An isoleucine on a β-strand of the Rho-binding antiterminator from Gammaproteobacteria lies where several loops of a starting nanobody meet, flanked by threonines and near a partly hydrophobic helix. All structures here are computed, and each change in binding reflects a model's assessment of the variant's interface, not a measurement.

Target sequence: MSNILRCDLHDYLEIACLYQYQTTLVLSSGEQYSGVPKTTITKNRDGVKYEVLVVDCEGGQVKEIELLRLKSMHVETPHAKFTDVSFI

Starting nanobody sequence: QVQLVESGGGLVQAGGSLRLSCAASGRTDSIYVMGWFRQAPGKERDIVAAINFDTGRTYYADSVKGRFTISRDNAKNTVYLQMNSLKPEDTAVYYCNAVSYDESTGEVTDSWGQGTQVTVSS

Folding the sequences together gives this model.
């Protein structure tokens, strides 16, 4: 099983950020967030780099979601370039 | 906290070129993405091009690929949009945008410039 996000799946996240799509994100835990992805950022934890998605969530809270925890993204914005992405 | 100033707009004949500049000031160390959007009369504001400061990746709308180039001056917090082979359909107000994220406070901010008019005559 791969522990990295595939390049084409990473591209969907970047497009969603650039177009500021309203989304529903589901994590592998079952946890769910609704909001607008804003950017990806690279972080460091004990010398190991990892990426998070910064999401401006409904209710005004900003969440950092590790990319490898994502299960799916559904795009709510009409006429988007795509509507559903599976990350597993 | 981040101020953006566009320049370089104007009137140009079809087939011509323009170079837009966007200078960022203020809390520029928190900027992760800068880009250009445009809005033509009666249309929604739409992305033209963007550059991610963390990865260096660039993105272009399909309608401008091969004609427009976004670039960054690494020594300055300035991005450029080189627009070649301009068409009347490129006529719009062009806006610079920056996405900033302060990891220590968790604050995300979209900053917008005032816009610069680009008019392409046939």
């Amino acid at each position: 099983m791969s522990n990295i996000l595939r390049c084409d799946l990473h591209d969907y996240l970047e497009i969603a950020c650039l177009y500021q799509y309203q989304t529903t994100l589901v994590l592998s835990s079952g946890e769910q967030y609704s909001g607008v992805p804003k950017t990806t950022i690279t972080k460091n934890r004990d010398g190991v780099k990892y990426e998070v998605l910064v999401v401006d969530c409904e209710g005004g809270q900003v969440k950092e979601i590790e990319l490898l925890r994502l299960k799916s993204m559904h795009v709510e914005t009409p006429h988007a370039k795509f509507t559903d992405v599976s990350f597993i | 906290q981040v101020q953006l100033v566009e320049s370089g707009g104007g009137l140009v004949q079809a087939g011509g070129s323009l170079r837009l500049s966007c200078a960022a000031s203020g809390r520029t160390d928190s900027i992760y993405v800068m880009g250009w959007f445009r809005q033509a009369p009666g249309k929604e504001r739409d992305i033209v091009a963007a550059i991610n400061f963390d990865t260096g990746r660039t993105y272009y709308a399909d309608s401008v690929k091969g004609r427009f180039t976004i670039s960054r001056d690494n020594a300055k917090n300035t991005v450029y949009l080189q627009m070649n082979s301009l068409k009347p359909e490129d006529t719009a107000v062009y806006y610079c945008n920056a996405v900033s994220y302060d990891e220590s406070t968790g604050e995300v901010t979209d900053s917008w410039g005032q816009g610069t008019q680009v008019t392409v005559s046939s």

Numbering runs sequentially along each chain, not by an antibody scheme. The isoleucine is target Ile41. The nanobody's CDR1 and CDR3 pack against it, while CDR2 spans from the same strand to the helix carrying target Leu18. Each design edits one binder residue in the current lead, initially the starting nanobody.

The first design, E103P, replaces a CDR3 glutamate that packs on target Ile41. With E103P applied, predicted binding is roughly maintained. Proline gives up that packing and only grazes target Glu64, suggesting that the glutamate's contact contributes little. The lead is unchanged.

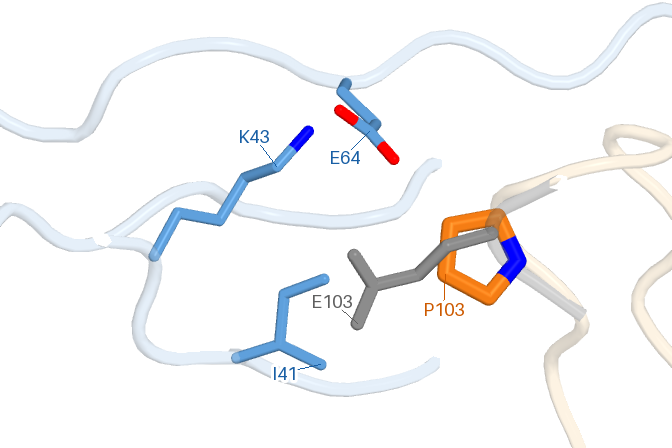
E103P with target Ile41, Lys43 and Glu64, showing the old side chain in gray, the new one in orange and target residues in blue. The close-ups each come from a single predicted structure, whose polar contacts are dashed; the text counts only contacts that most of the models share.

G106R changes a CDR3 glycine that just brushes target Val62. Predicted affinity for the variant goes up. Arginine packs against target Glu64 and forms a salt bridge with it, a plausible benefit of placing a long, positive side chain near an acid. G106R becomes the current lead.

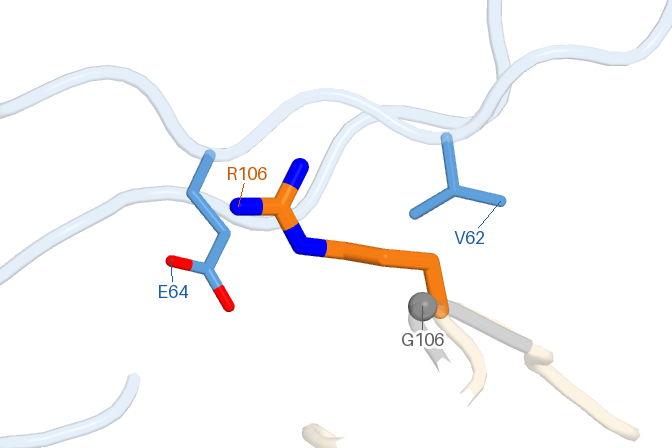
G106R with target Val62 and Glu64.

N52T alters a CDR2 asparagine in marginal contact with target Thr39 and Thr40. Put simply, the model expects this binder to stick less tightly. Threonine finds no stable contact, and although binder Tyr59 gains a hydrogen bond to target Glu14, binder Asp54 loses its bond to the backbone of target Thr42. The branched side chain may unsettle the loop, and the edit is dropped.

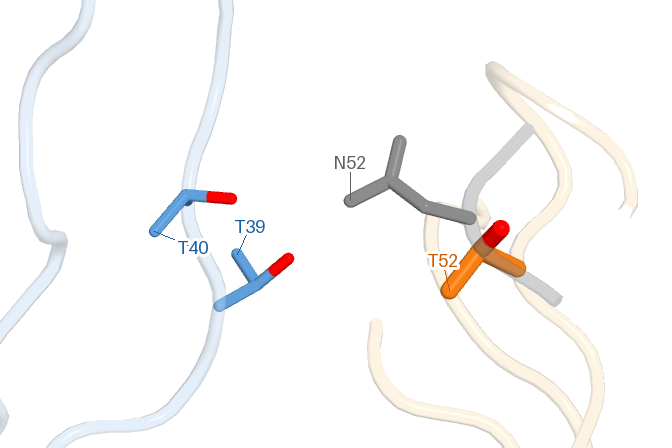
N52T with target Thr39 and Thr40.

D54S shortens that CDR2 aspartate, which hydrogen-bonds to both the side chain and backbone of target Thr42. Computed binding is enhanced. Serine keeps the backbone bond and packs on target Ile41. Nearby, binder Asn52 gains a hydrogen bond to target Thr39, binder Thr55 packs on target Thr40, and binder Arg57 changes salt-bridge partners. A small, neutral residue probably lets the loop settle against the strand. The current lead now carries G106R/D54S.

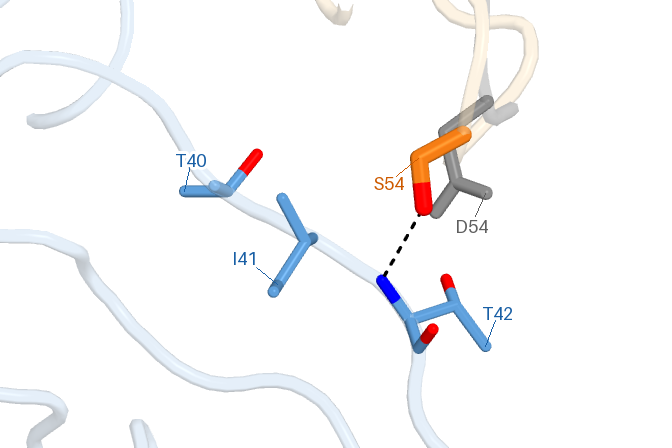
D54S with target Thr40, Ile41 and Thr42.

Y59Q replaces the CDR2 tyrosine lying across Ile15 and Leu18 of the target helix. Predicted affinity goes down. Glutamine still reaches Leu18 and adds a hydrogen bond to target Asp11, but loses Ile15. A polar bond seems a poor exchange for a ring covering two hydrophobic residues, and the lead keeps tyrosine.

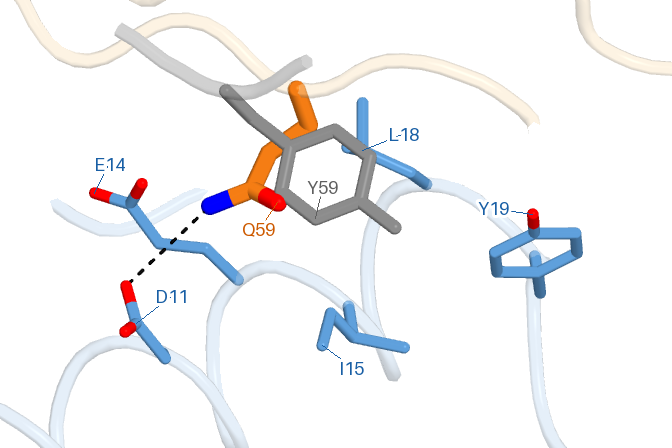
Y59Q with target Asp11, Glu14, Ile15, Leu18 and Tyr19.

Y59F removes only the hydroxyl from the same tyrosine. The binder is predicted to hold on about as before. Phenylalanine preserves the packing on target Ile15 and Leu18, which, taken with the glutamine result, points to the ring as the useful part. The lead stands.

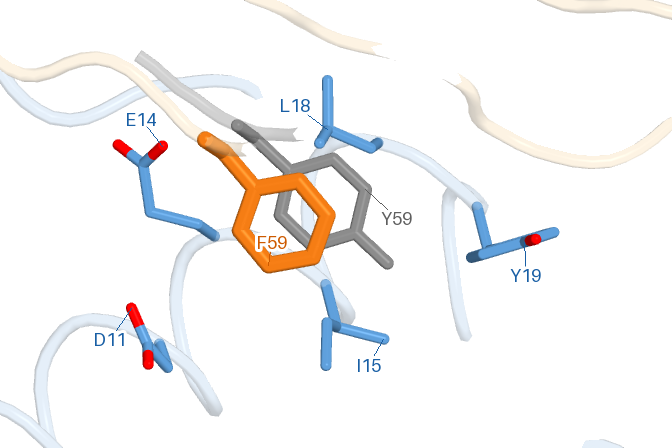
Y59F with target Asp11, Glu14, Ile15, Leu18 and Tyr19.

N52T returns, now in a lead where the asparagine hydrogen-bonds to target Thr39 and Thr40, including the latter's backbone. Modelled binding is greatly reduced. Threonine makes none of these bonds and only skims target Glu14, while binder Ser54 loses its hold on target Ile41 and Thr42. The same edit probably costs more here because there is now a network to break. Asn52 stays.

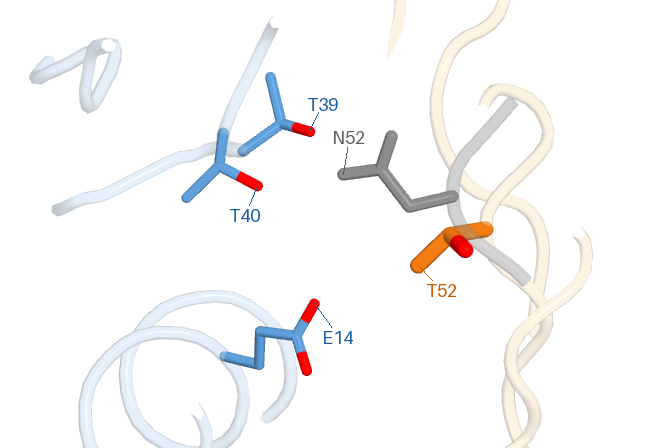
N52T with target Glu14, Thr39 and Thr40.

S54Y puts an aromatic ring in place of the serine that packs on target Ile41 and bonds to the Thr42 backbone. Predicted affinity falls sharply. Tyrosine hardly reaches Thr42, and binder Asn52 and Thr55 each lose a contact with the strand. The ring is probably too bulky for the loop to sit close, and it is not adopted.

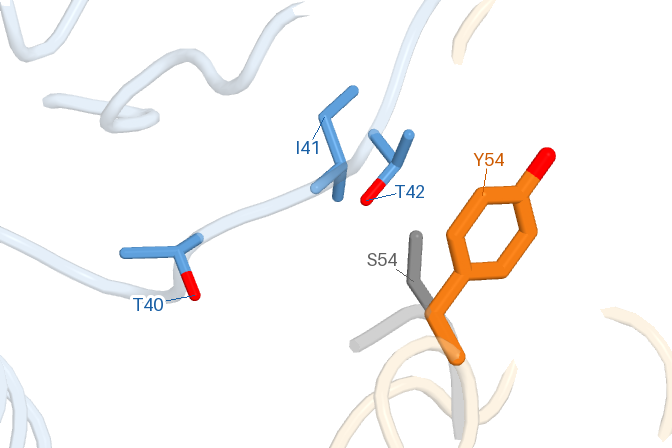
S54Y with target Thr40, Ile41 and Thr42.

D110Y changes a CDR3 aspartate that forms a salt bridge with target Lys38 and a hydrogen bond with target Gln20. The model expects a looser grip. Tyrosine packs against both residues but makes neither polar interaction, so complementary charge and hydrogen bonding appear to suit this spot better than bulk. The lead retains aspartate.

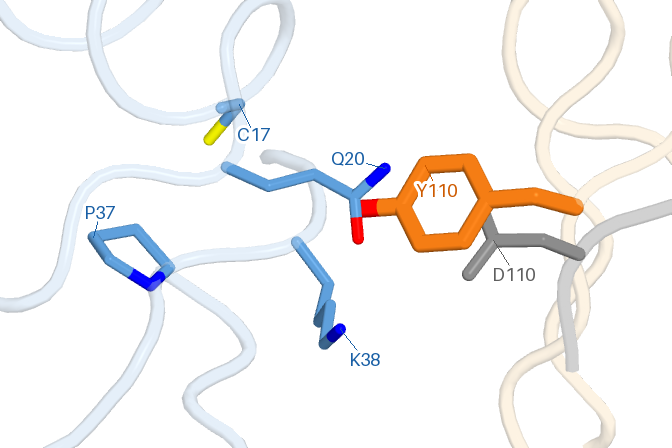
D110Y with target Cys17, Gln20, Pro37 and Lys38.

Y101R replaces a CDR3 tyrosine that packs on target Ile41, Val54 and Glu64 and also hydrogen-bonds to Glu64. With this edit, predicted binding is much weaker. The new arginine keeps Val54 and forms a salt bridge with Glu64, but loses Ile41, and binder Arg106 gives up its own bridge to Glu64. The design seems to sacrifice aromatic packing merely to move a charge pair, and it is set aside.

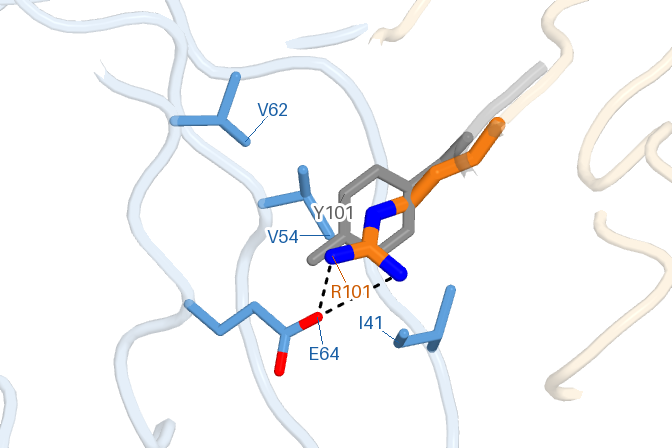
Y101R with target Ile41, Val54, Val62 and Glu64.

R106D reverses the charge of the CDR3 arginine, which pairs with target Glu64 and, in this lead, hydrogen-bonds to the backbone of target Val62. Predicted affinity stays about the same. Aspartate loses these interactions and only brushes Val62, so the contacts do not explain the result. The earlier gain may owe less to the salt bridge than to replacing a flexible glycine, or the bridge may matter less after D54S. Arg106 remains in the lead.

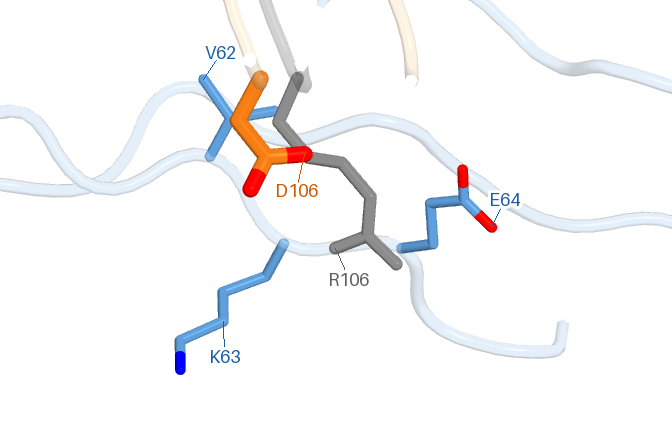
R106D with target Val62, Lys63 and Glu64.

Y101M tries a flexible, hydrophobic side chain in place of the tyrosine spanning target Ile41, Val54 and Glu64. The binder is expected to stick far less tightly. Methionine retains only Val54, and binder Asp110 loses its salt bridge to target Lys38. New contacts elsewhere do not compensate. Hydrophobicity alone appears insufficient here, and the lead is unchanged.

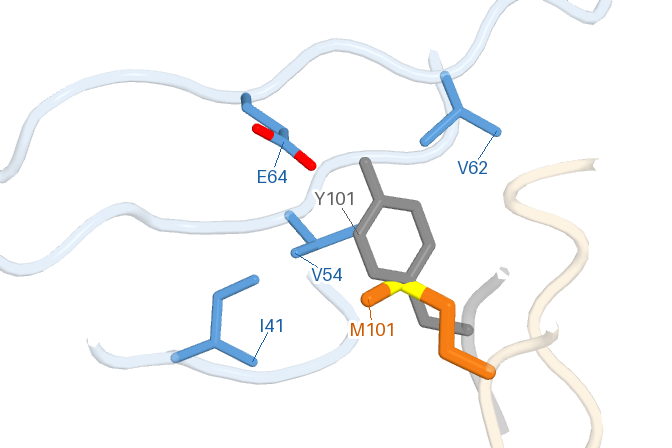
Y101M with target Ile41, Val54, Val62 and Glu64.

Y32K exchanges a CDR1 tyrosine that packs on target Ile41. With Y32K applied, modelled binding improves. Lysine packs on both Ile41 and target Thr39, although binder Arg57 and Arg106 each lose a contact. No salt bridge appears, so the benefit may come from the lysine's flexible hydrocarbon stem fitting along the strand. The current lead becomes G106R/D54S/Y32K.

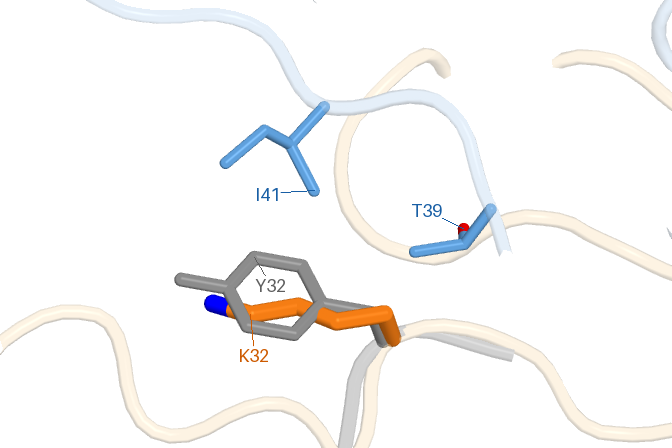
Y32K with target Thr39 and Ile41.

V33T adds polarity to a CDR1 valine that lightly touches target Leu18 and Thr39. Computed affinity holds roughly level. Threonine hydrogen-bonds to Thr39, but binder Asn52 loses its bond to the same residue. One bond apparently substitutes for the other, and the lead keeps valine.

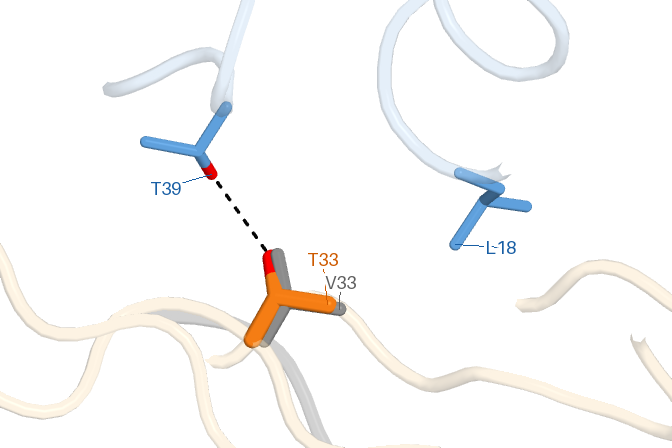
V33T with target Leu18 and Thr39.

Y101I puts a branched aliphatic residue where the tyrosine contacts target Ile41, Val54 and Glu64. Predicted binding becomes far weaker. The model cannot place this variant on the target with confidence, so its contacts cannot be read. Like arginine and methionine, isoleucine lacks the flat ring and hydroxyl that seem to let tyrosine engage all three residues. Tyr101 is retained.

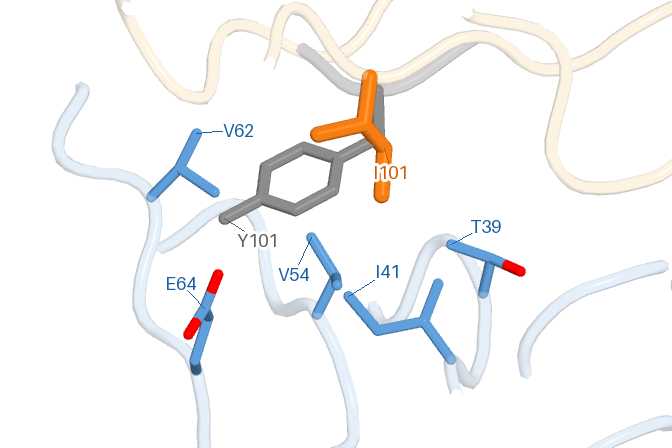
Y101I laid onto the earlier design's pose, with target Thr39, Ile41, Val54, Val62 and Glu64.

T55Y enlarges a CDR2 threonine that rests on target Thr40 and Ile41. Modelled binding is reduced. Tyrosine leaves both and makes only glancing contact with target Glu51, while binder Asn52 and Ser54 each lose a strand contact. Bulk probably disturbs the loop's close fit, and the edit is discarded.

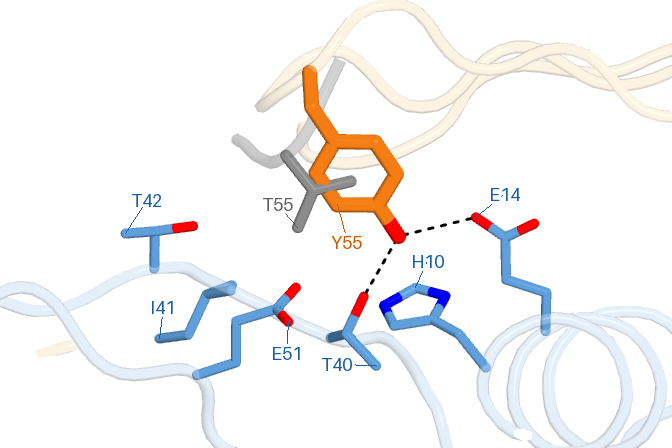
T55Y with target His10, Glu14, Thr40, Ile41, Thr42 and Glu51.

A50L extends a CDR2 alanine that packs on target Leu18. Predicted affinity drops steeply. Leucine still packs on Leu18 but gains no new partner, and binder Asn52 loses its bond to target Thr39. The contacts alone hardly explain so large a fall, though crowding in a space sized for a methyl group is plausible. Alanine stays.

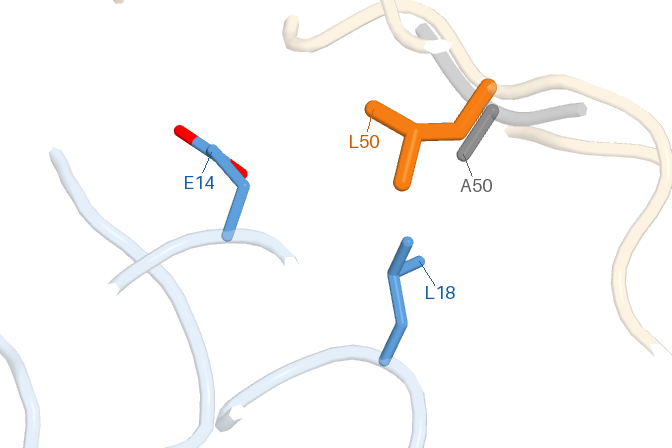
A50L with target Glu14 and Leu18.

S54N offers an amide in place of the serine that contacts target Ile41 and the Thr42 backbone. The binder is expected to attach less tightly. Asparagine hydrogen-bonds to the Thr42 side chain instead and loses Ile41, while binder Asn52 loses bonds to target Thr39 and the Thr40 backbone. Even this modest increase in size seems to disturb the loop, so serine is kept.

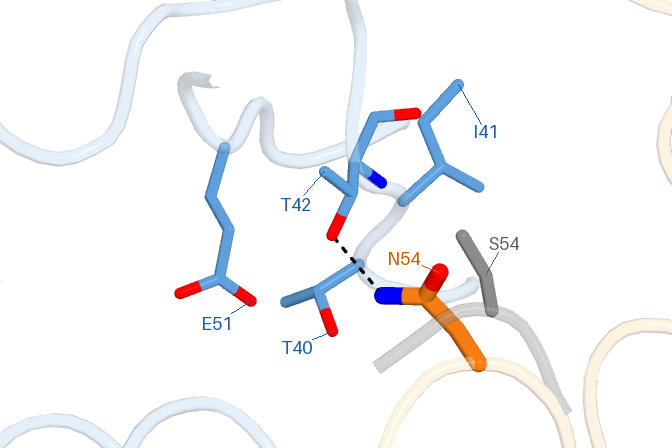
S54N with target Thr40, Ile41, Thr42 and Glu51.

S54M gives the same serine position, beside target Ile41 and Thr42, a long nonpolar side chain. Computed binding weakens. Methionine packs on Ile41 but cannot supply the hydrogen bond to the Thr42 backbone, and binder Thr55 loses its packing on the strand. Serine, the smallest residue tried here, seems best able to combine bonding with a close fit, and the lead stands.

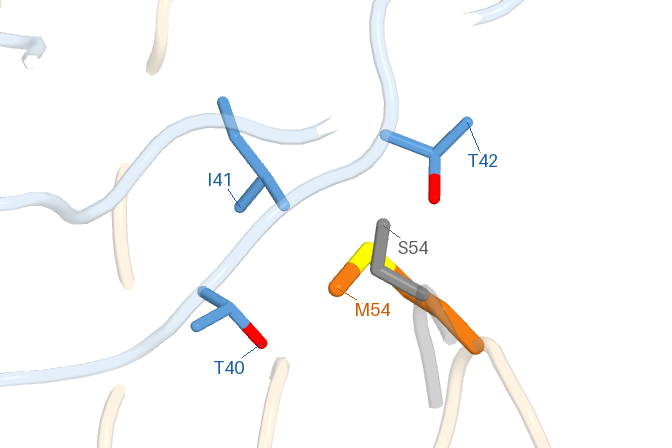
S54M with target Thr40, Ile41 and Thr42.

The best design overall is Y32K/D54S/G106R, which has a confidently modelled interface and far better predicted binding than the starting nanobody.

Final sequence: QVQLVESGGGLVQAGGSLRLSCAASGRTDSIKVMGWFRQAPGKERDIVAAINFSTGRTYYADSVKGRFTISRDNAKNTVYLQMNSLKPEDTAVYYCNAVSYDESTREVTDSWGQGTQVTVSS

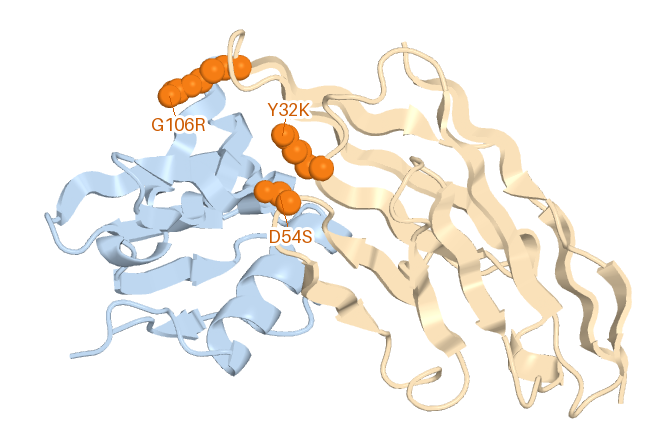
The final complex, with the target in pale blue, the binder in pale orange and side chains that differ from the start as orange spheres.

The predictions favor a binder that fits closely along the target strand from Thr39 to Thr42. In CDR2, this means Asn52 for hydrogen bonds and compact, polar Ser54 and Thr55. In CDR1, lysine at 32 is preferred to tyrosine. In CDR3, they favor Tyr101 against target Ile41, Val54 and Glu64, and Asp110 opposite target Lys38 and Gln20. Against the target helix, they favor a ring at binder position 59, either tyrosine or phenylalanine, and a small alanine at 50. Binder positions 33, 103 and 106 look more tolerant, although arginine improves on glycine at 106. The changes to avoid are added bulk at 50, 54 or 55, loss of the amide at 52 or the acid at 110, and removal of the rings at 59 and 101, even in exchange for a new polar contact.